# Designing a minibinder against adenylate kinase

The target is adenylate kinase from Bacteroidota.

Target sequence: MKILIIGASGAGTTTLGQTLAQHTSYTHLDVDNYYWKPTKPSFQEKMPLAKRNQKLTADFNCLPKVIVSGSLISWGNEWLQAFDLVVFLYLPQKTRMERLRQREIQRHGEALHTHALIRQTSQAFLEWAAQYDDPNFTGRSLAVHQQWLQKLACPVLRLKGAIELEQKVIKVMALME

Starting binder sequence: QRPSTPEEDREAARAFLRFYRRARRLAARIRALGPSGASAAQYQELKRLNEIVAALLRFLQGD

Folding the sequences together gives this model.
């Protein structure tokens, strides 16, 4: 079975994908690992669409038991029919933004108060992420995710991201081959 | 609506796998036969199986 886990930043998609792979014989592929060129430091330069699609597709096709976490909406229509099950995690804006804010504190610590560039970059990310639930936001939004989910040929399991990780794992594992 | 019990969730998940596997096998047969070889009854049965799978997922979501 091939599974996609999708949701907003802060919804817990990567954590769920990693945890499912740890408890099963499934391999976890994180879309972010294909989106960026493998530079030092990381996250500096985007991989071109054709190359990231080629690499992800090659790895994906070799794995009969695979969990992909992340958004593939802009990667091409071939992904609409690639999965046997899609899991959508939804977390209400208030709870999701609190988790993202706490994650930024854990990631950067005192640098959020003492380093102007880190503070400004973190604040810009949080402001961008808060727009997910805005029906007028034209970027990667809840509305865009819902429209894409309606085009899928496979079953879609919708989970509240606020439930405990263990409960999310139990629910998804019960549906896995 | 009232929360489902753990036993109801386990039964629904087992039913999901049964109907999902049936739907997958039927879809493969339809593909192998092609549009001119597959019957209207086979397409109707695939639609029915997919509707059952969707209903089981809605139950498991807690909607």
């Amino acid at each position: 079975m091939k599974i996609l886990i999708i949701g907003a930043s802060g919804a817990g998609t990567t954590t769920l994908g990693q945890t499912l792979a740890q408890h099963t014989s499934y391999t976890h592929l994180d879309v972010d690992n294909y989106y960026w060129k493998p530079t030092k430091p990381s996250f500096q330069e985007k991989m071109p669409l054709a190359k990231r699609n080629q690499k992800l597709t090659a790895d994906f096709n070799c794995l009969p038991k695979v969990i992909v976490s992340g958004s593939l909406i802009s990667w091409g229509n071939e992904w609409l029919q690639a999965f046997d099950l899609v899991v959508f995690l939804y977390l209400p804006q208030k709870t999701r933004m609190e988790r993202l804010r706490q994650r930024e504190i854990q990631r950067h610590g005192e640098a959020l108060h003492t380093h102007a560039l880190i503070r400004q970059t973190s604040q810009a990310f949080l402001e961008w992420a808060a727009q997910y639930d805005d029906p007028n936001f034209t970027g990667r939004s809840l509305a865009v995710h819902q429209q894409w989910l309606q085009k899928l040929a496979c079953p879609v399991l919708r989970l509240k991201g606020a439930i405990e990780l263990e409960q999310k794992v139990i629910k998804v594992m019960a549906l896995m081959e | 609506q009232r929360p489902s019990t753990p036993e109801e969730d386990r039964e629904a998940a087992r039913a999901f796998l049964r109907f999902y596997r049936r739907a997958r096998r039927l879809a493969a047969r339809i593909r192998a036969l092609g549009p001119s070889g597959a019957s209207a009854a086979q397409y109707q049965e695939l639609k029915r199986l997919n509707e059952i799978v969707a209903a089981l997922l809605r139950f498991l979501q807690g909607d």

All structures and effects on binding described here are computed predictions, and none has been tested by experiment.

## 1. A55R

Predicted affinity for the A55R variant goes down. A55, on the binder's second helix, has no stable contact with the target, and with arginine there the binder cannot be placed reliably. No lost contact explains the decline. The starting sequence remains the working design.

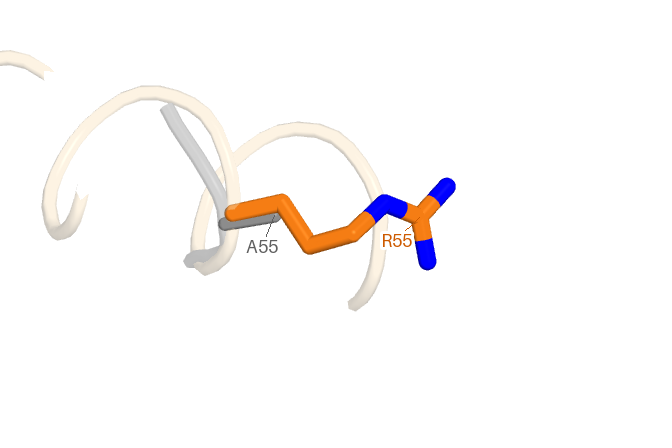
The A55R change, with the old side chain gray and the new one orange; target residues are blue in close-ups, but none is near enough to appear here. Each close-up shows one of several predicted models, with close polar atoms joined by dashes; some don't hold up in repeat predictions, and the text doesn't count them.

## 2. Q61H

With Q61H in place, the binder is predicted to underperform the working design. Q61, near the end of the second helix, lies against target R158 and hydrogen bonds to its backbone. The variant adopts a different pose, in which H61 hydrogen bonds to target E104 and R107 and rests against R107 and F125. The shorter, stiffer histidine may be unable to reproduce glutamine's bond, and its new partners apparently do not compensate. Q61 is retained.

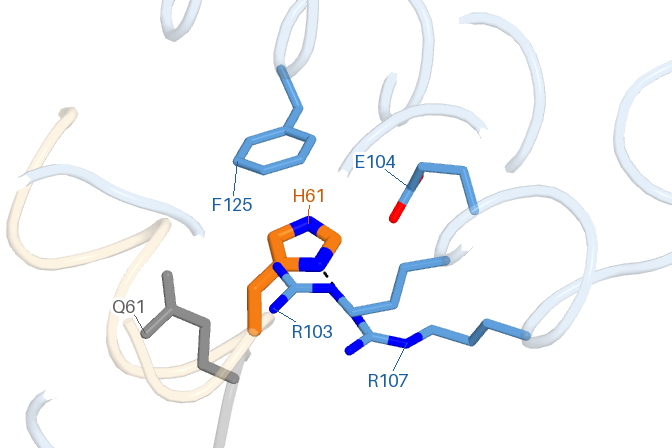
Q61H with target R103, E104, R107 and F125, the old binder overlaid on the new pose.

## 3. S4R

When S4R is modeled, the complex with the target is destabilized. S4 sits in the loop before the binder's first helix and has no regular partner on the target. Replacing this small polar residue with a long cationic one leaves the binding pose uncertain, for reasons the contacts do not reveal. The change is dropped.

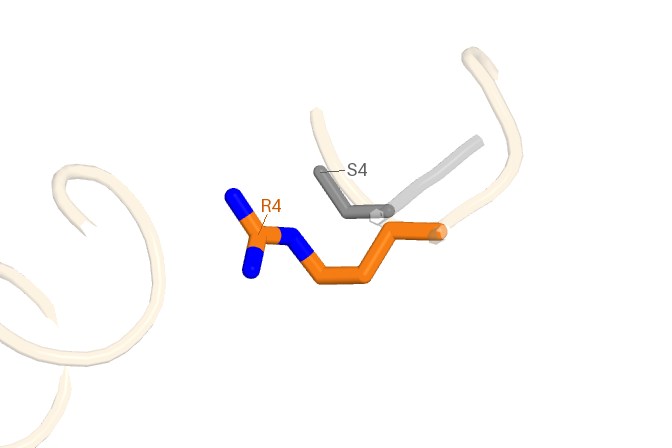
The S4R change, with no target residue close enough to be drawn.

## 4. Y20F, R24A and Q44E

According to the structural model, combining Y20F, R24A and Q44E decreases binding to the target. On the binder's first helix, Y20 touches target M1 and D84 and hydrogen bonds to D84, while R24 forms a salt bridge with target E177. Q44, on the second helix, makes no lasting contact.

The variant lacks both the tyrosine hydroxyl and the arginine charge, and it has no dependable pose. Losing two polar links is a plausible cause, but the three changes cannot be separated here. None is kept.

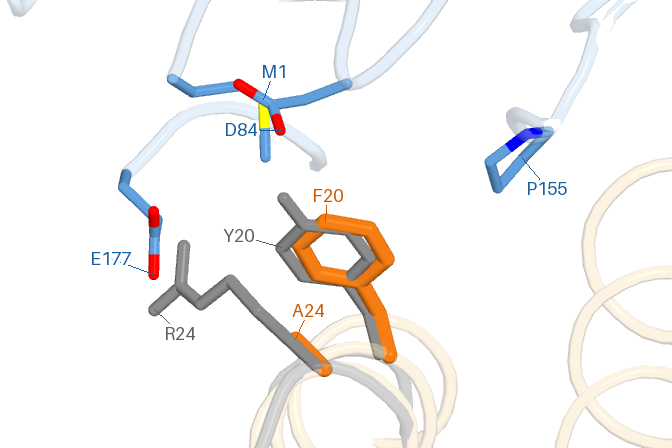
Y20F and R24A overlaid on the earlier pose, with target M1, D84, P155 and E177.

## 5. A13V, F16L and V53Q

Predicted affinity for the variant carrying A13V, F16L and V53Q goes down sharply. All three original residues make nonpolar contacts: binder A13 with target A174, F16 with target P155 and L175, and V53, from the second helix, with P155 as well. The changes add bulk at 13, remove an aromatic ring at 16 and introduce a polar amide at 53. Any of these could disturb the hydrophobic patch, and no clear pose emerges. The working design is unchanged.

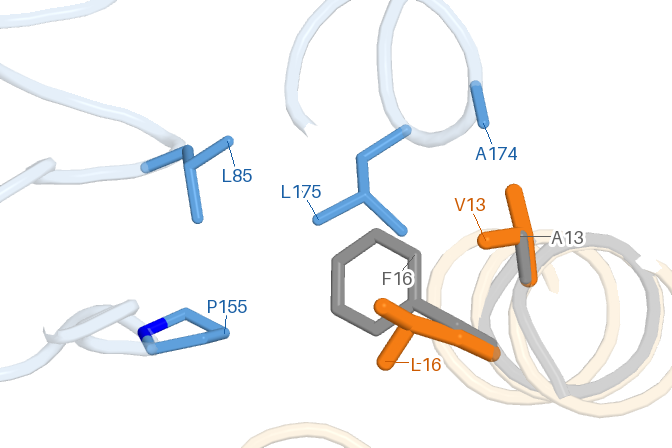
F16L and A13V overlaid on the earlier pose, with target L85, P155, A174 and L175.

## 6. A13Y

With A13Y in place, the modeled binder appears to bind less well than the working design. The methyl group of A13 meets A174 on a target helix, whereas the tyrosine variant has no well-defined placement. The two helices probably approach too closely here to admit a large ring. The change is discarded.

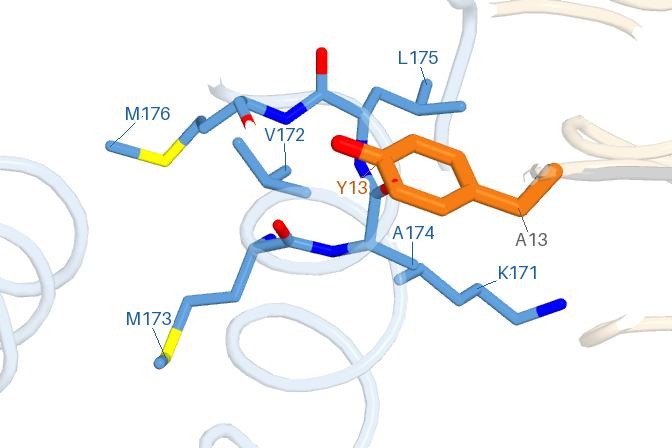
A13Y overlaid on the earlier pose, with target residues K171 through M176.

## 7. D9E

When D9E is modeled, the stability of the complex is essentially unaffected. D9, early in the binder's first helix, only grazes target K171. Glutamate reaches one methylene farther and forms a salt bridge with it. The cost of desolvating the charges and ordering two flexible side chains may cancel the benefit. D9 stays.

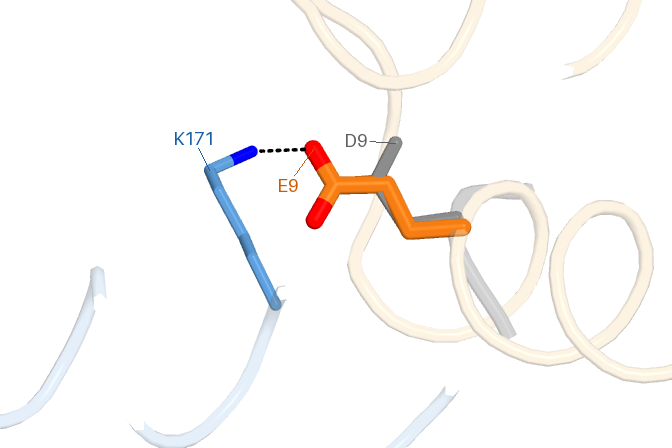
The D9E change beside target K171.

## 8. L60N

According to the structural model, L60N decreases binding to the target. L60, late in the binder's second helix, hydrogen bonds through its backbone to target K171. Asparagine offers the same backbone atoms, yet the variant cannot be positioned with confidence. This suggests that the side chain matters too, perhaps because leucine supplies nonpolar surface and suits a helix better. The change is not adopted.

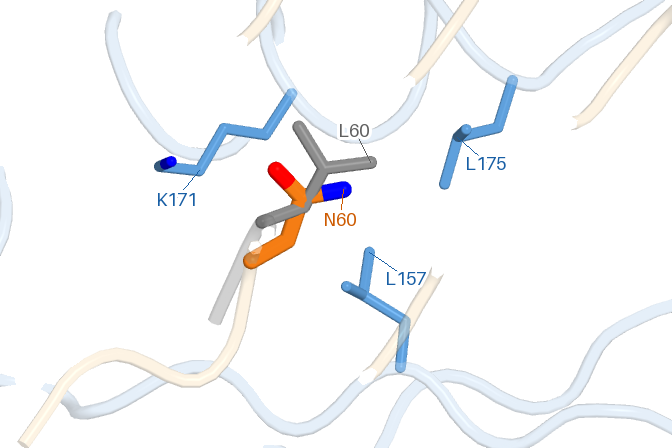
The L60N change with target L157, K171 and L175.

## 9. F16H

Predicted affinity for the F16H variant falls steeply. The phenyl ring of binder F16 lies against target P155 and L175, and with histidine the pose becomes indeterminate. Imidazole is also aromatic, but it is smaller and more polar, and proline and leucine side chains offer its nitrogens no partners. This single change points to a need for hydrophobic bulk at 16, and phenylalanine is retained.

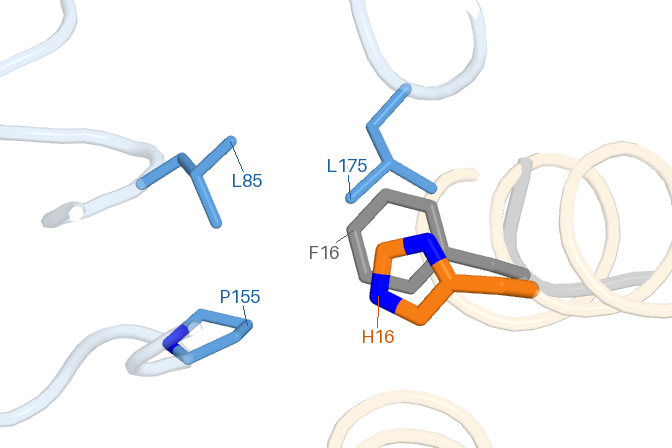
F16H overlaid on the earlier pose, with target L85, P155 and L175.

## 10. Y20F, A41S and R48D

With Y20F, A41S and R48D in place, the binder is expected to roughly match the working design. The pose shifts, and F20 keeps none of the tyrosine's contacts with target M1 and D84. Positions 41 and 48, on the binder's second helix, have no consistent target partner before or after. The contacts do not explain why the loss at 20 is tolerated. The changes are not carried forward.

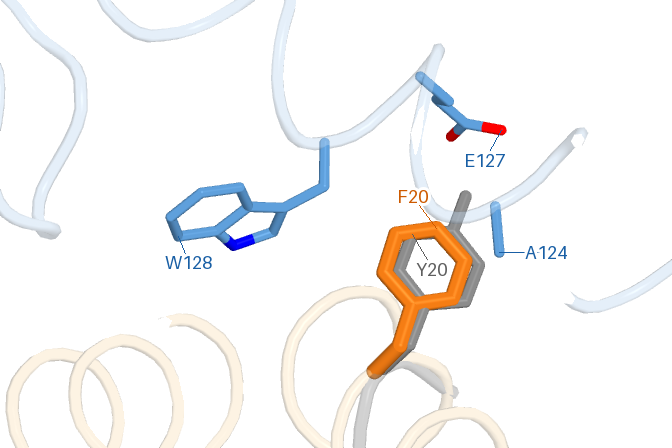
Y20F with target A124, E127 and W128, the old binder overlaid on the new pose.

## 11. A13Q, F16D and Q61K

When A13Q, F16D and Q61K are modeled together, the complex is strongly destabilized. In the working design, A13 meets target A174, F16 covers target P155 and L175, and Q61 bonds to the backbone of target R158. The variant yields no trustworthy pose. In the old arrangement it would put a longer side chain in a tight spot, a carboxylate on a nonpolar surface and a lysine beside an arginine. Each could contribute, and all three are dropped.

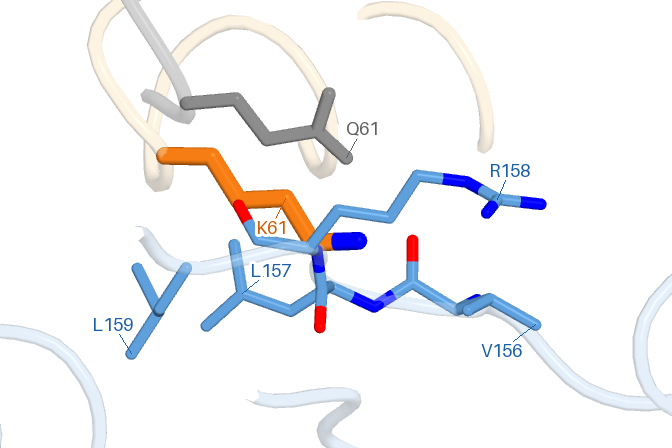
Q61K overlaid on the earlier pose, with target V156, L157, R158 and L159.

## 12. R24K, V53I and L60I

According to the structural model, the combination of R24K, V53I and L60I increases binding to the target. Binder I53 keeps valine's contact with target P155. I60 preserves the backbone hydrogen bond to target K171 and adds contact with target L157, while the unchanged binder L57 now reaches target L175. K24 loses the salt bridge that arginine makes with target E177.

Fuller hydrophobic packing along the second helix may outweigh the lost ion pair, although no single change can be credited. This variant becomes the working design.

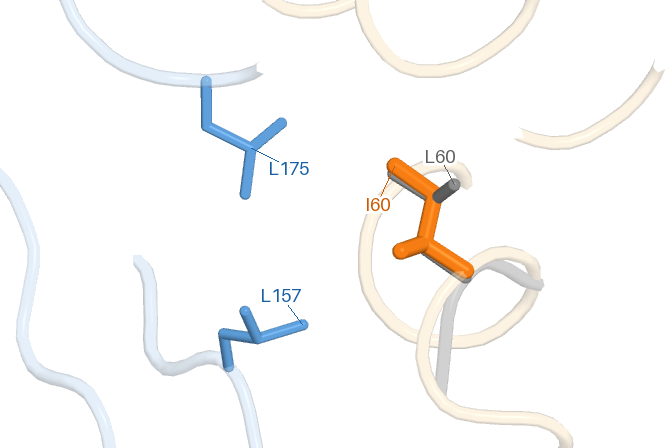
The L60I change with target L157 and L175.

## 13. Y20N, R21N and L57V

Predicted affinity for the variant carrying Y20N, R21N and L57V stays about the same. Binder N20 exchanges the tyrosine's contacts with target M1, D84 and E177 for one with P155. N21 only brushes target E177, where arginine forms a salt bridge. V57 keeps target L157 but gives up P155, V156 and L175.

Neighboring binder residues adjust: I60 gains target L175, Q61 gains target L157, and L17 moves from target L175 to E177. This redistribution may offset the losses. The working design stands.

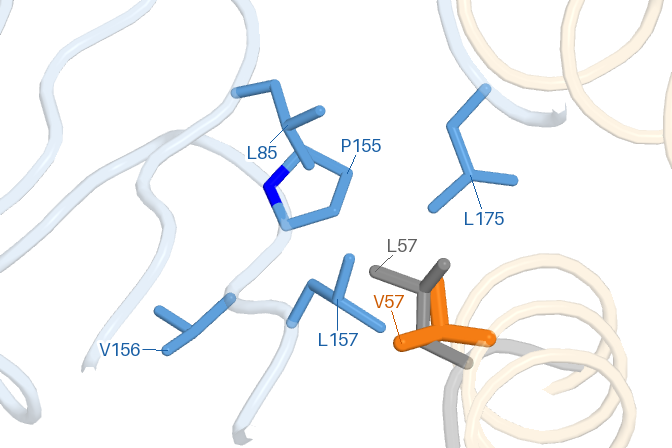
The L57V change with target L85, P155, V156, L157 and L175.

## 14. Y20F

With Y20F alone in place, the modeled binder appears to match the working design. Phenylalanine still rests against target M1 and D84, but it loses the hydrogen bond to D84 and the contact with E177. The tyrosine hydroxyl therefore seems to contribute little overall, perhaps because water serves the aspartate about as well. The change is not kept.

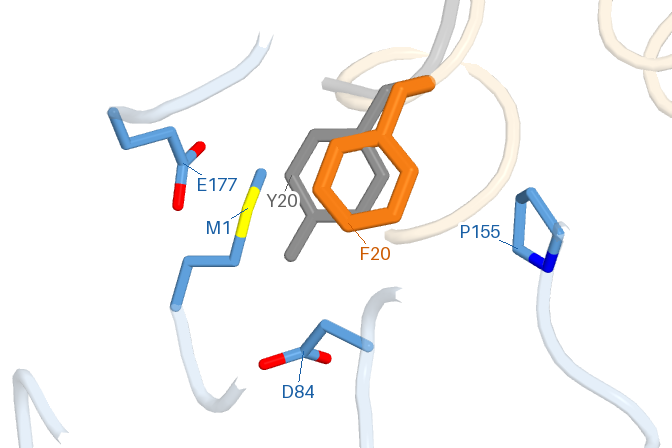
The Y20F change with target M1, D84, P155 and E177.

## 15. Y20H

When Y20H is modeled, the complex with the target is stabilized. Histidine gives up the tyrosine's contacts with target M1 and E177, settles against D84 and P155, and hydrogen bonds to the backbone of D84. Binder K24 also gains a salt bridge with target E177.

The compact ring seems to combine close packing with a well-placed donor, which phenylalanine lacks. Unlike the nonpolar site at binder position 16, this one offers histidine a polar partner. Y20H joins the working design.

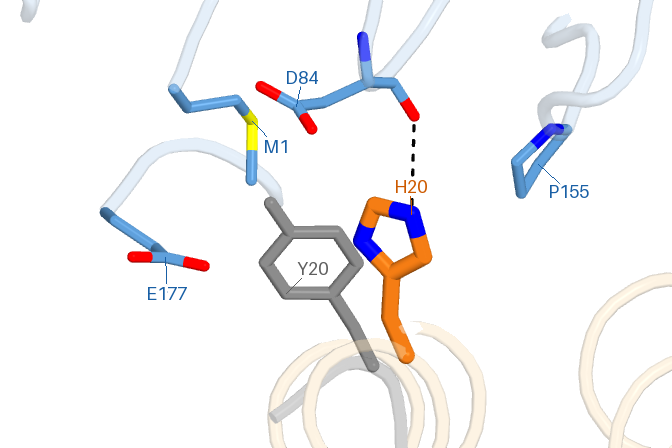
The Y20H change with target M1, D84, P155 and E177.

## 16. F19H

According to the structural model, F19H leaves binding to the target largely unaffected. Although position 19 adjoins H20 on the binder's first helix, neither phenylalanine nor histidine there engages the target consistently. Successive helical residues point about 100 degrees apart, which probably explains how neighbors can differ so much. F19 stays.

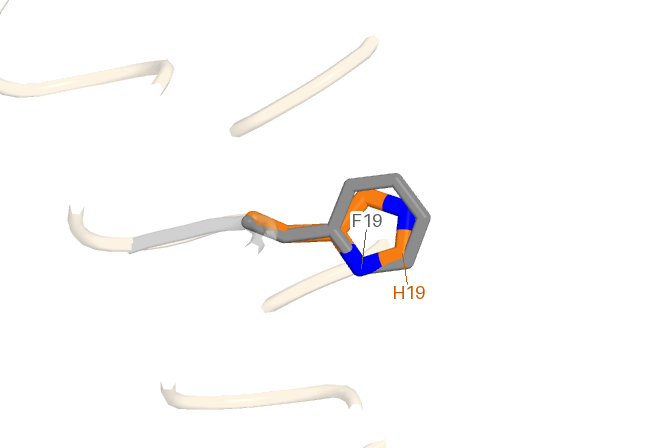
The F19H change, with no target residue near enough to be shown.

## 17. I60N

Predicted affinity for the I60N variant drops substantially. The backbone hydrogen bond from binder position 60 to target K171 survives, but binder L57 loses contact with target L175. The bond alone is evidently not enough. As with L60N, a polar amide probably makes a poor neighbor for the target's leucines and may loosen the end of the helix. I60 is retained.

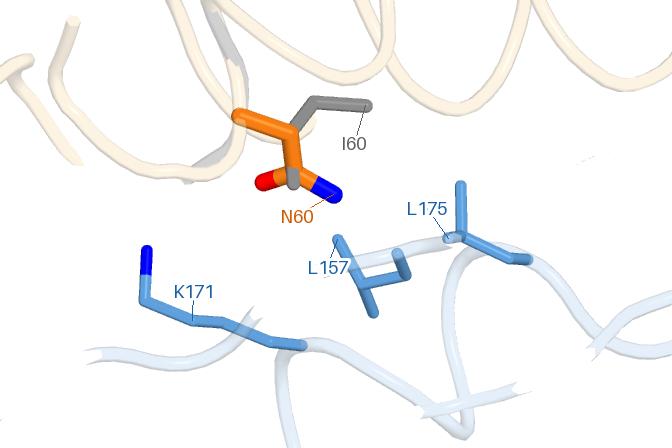
The I60N change with target L157, K171 and L175.

## 18. A13G

With A13G in place, the binder is predicted to outbind the working design. Alanine sits against target A174, whereas glycine only skims A174 and L175. The gains appear nearer the binder's N-terminus: S4 hydrogen bonds to target K171, P6 meets target I170, and D9 forms a salt bridge with K171. Binder K24 loses its bridge to target E177.

Glycine usually costs helix stability, but removing the methyl group may let this end of the helix lean closer to the target. That reading also fits the poorer results of the variants with larger residues at 13. A13G is carried forward.

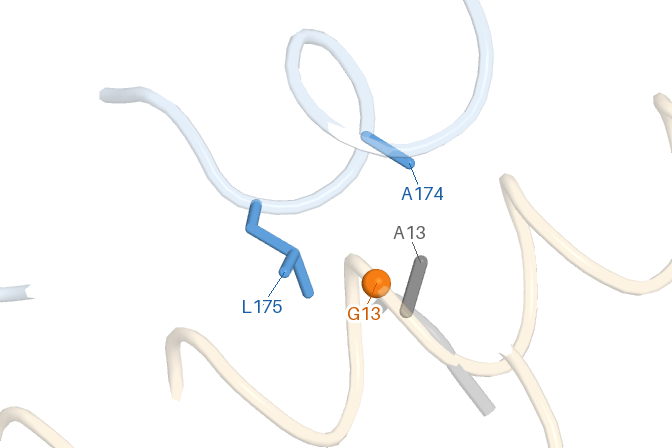
The A13G change with target A174 and L175.

## The final design and what the target favors

The best design carries A13G, Y20H, R24K, V53I and L60I. It is predicted to bind far better than the starting design, and its interface is modeled with confidence.

Final binder sequence: QRPSTPEEDREAGRAFLRFHRRAKRLAARIRALGPSGASAAQYQELKRLNEIIAALLRFIQGD

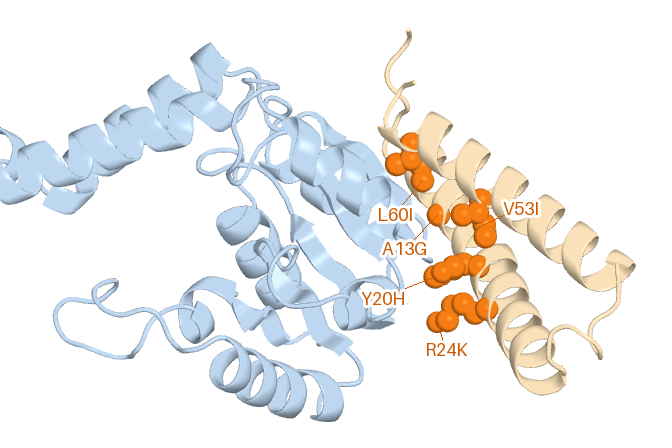
The whole final complex, with the target pale blue, the binder pale orange and the side chains that differ from the start as orange spheres.

The predictions favor a hydrophobic center covering target P155, V156, L157 and L175. The binder supplies it with a phenyl ring at F16 and aliphatic side chains at L17, I53, L57 and I60. Beside this center, position 13 does best with the smallest residue, glycine.

Around the rim, the models favor polar groups that reach the target's backbone: histidine at 20 for D84 and glutamine at 61 for R158. In the final complex, binder S4 and D9 also engage target K171, R21 pairs with target E177, and K24 pairs with target D84. Individual salt bridges seem less decisive, since one can appear without benefit or disappear in an improved variant.

The predictions argue against polar replacements at 16 and 60, bulk at 13, histidine at 61, and arginine at 4 or 55. They favor keeping the nonpolar center intact, allowing the first helix a close approach, and placing polar side chains where the target offers them a partner.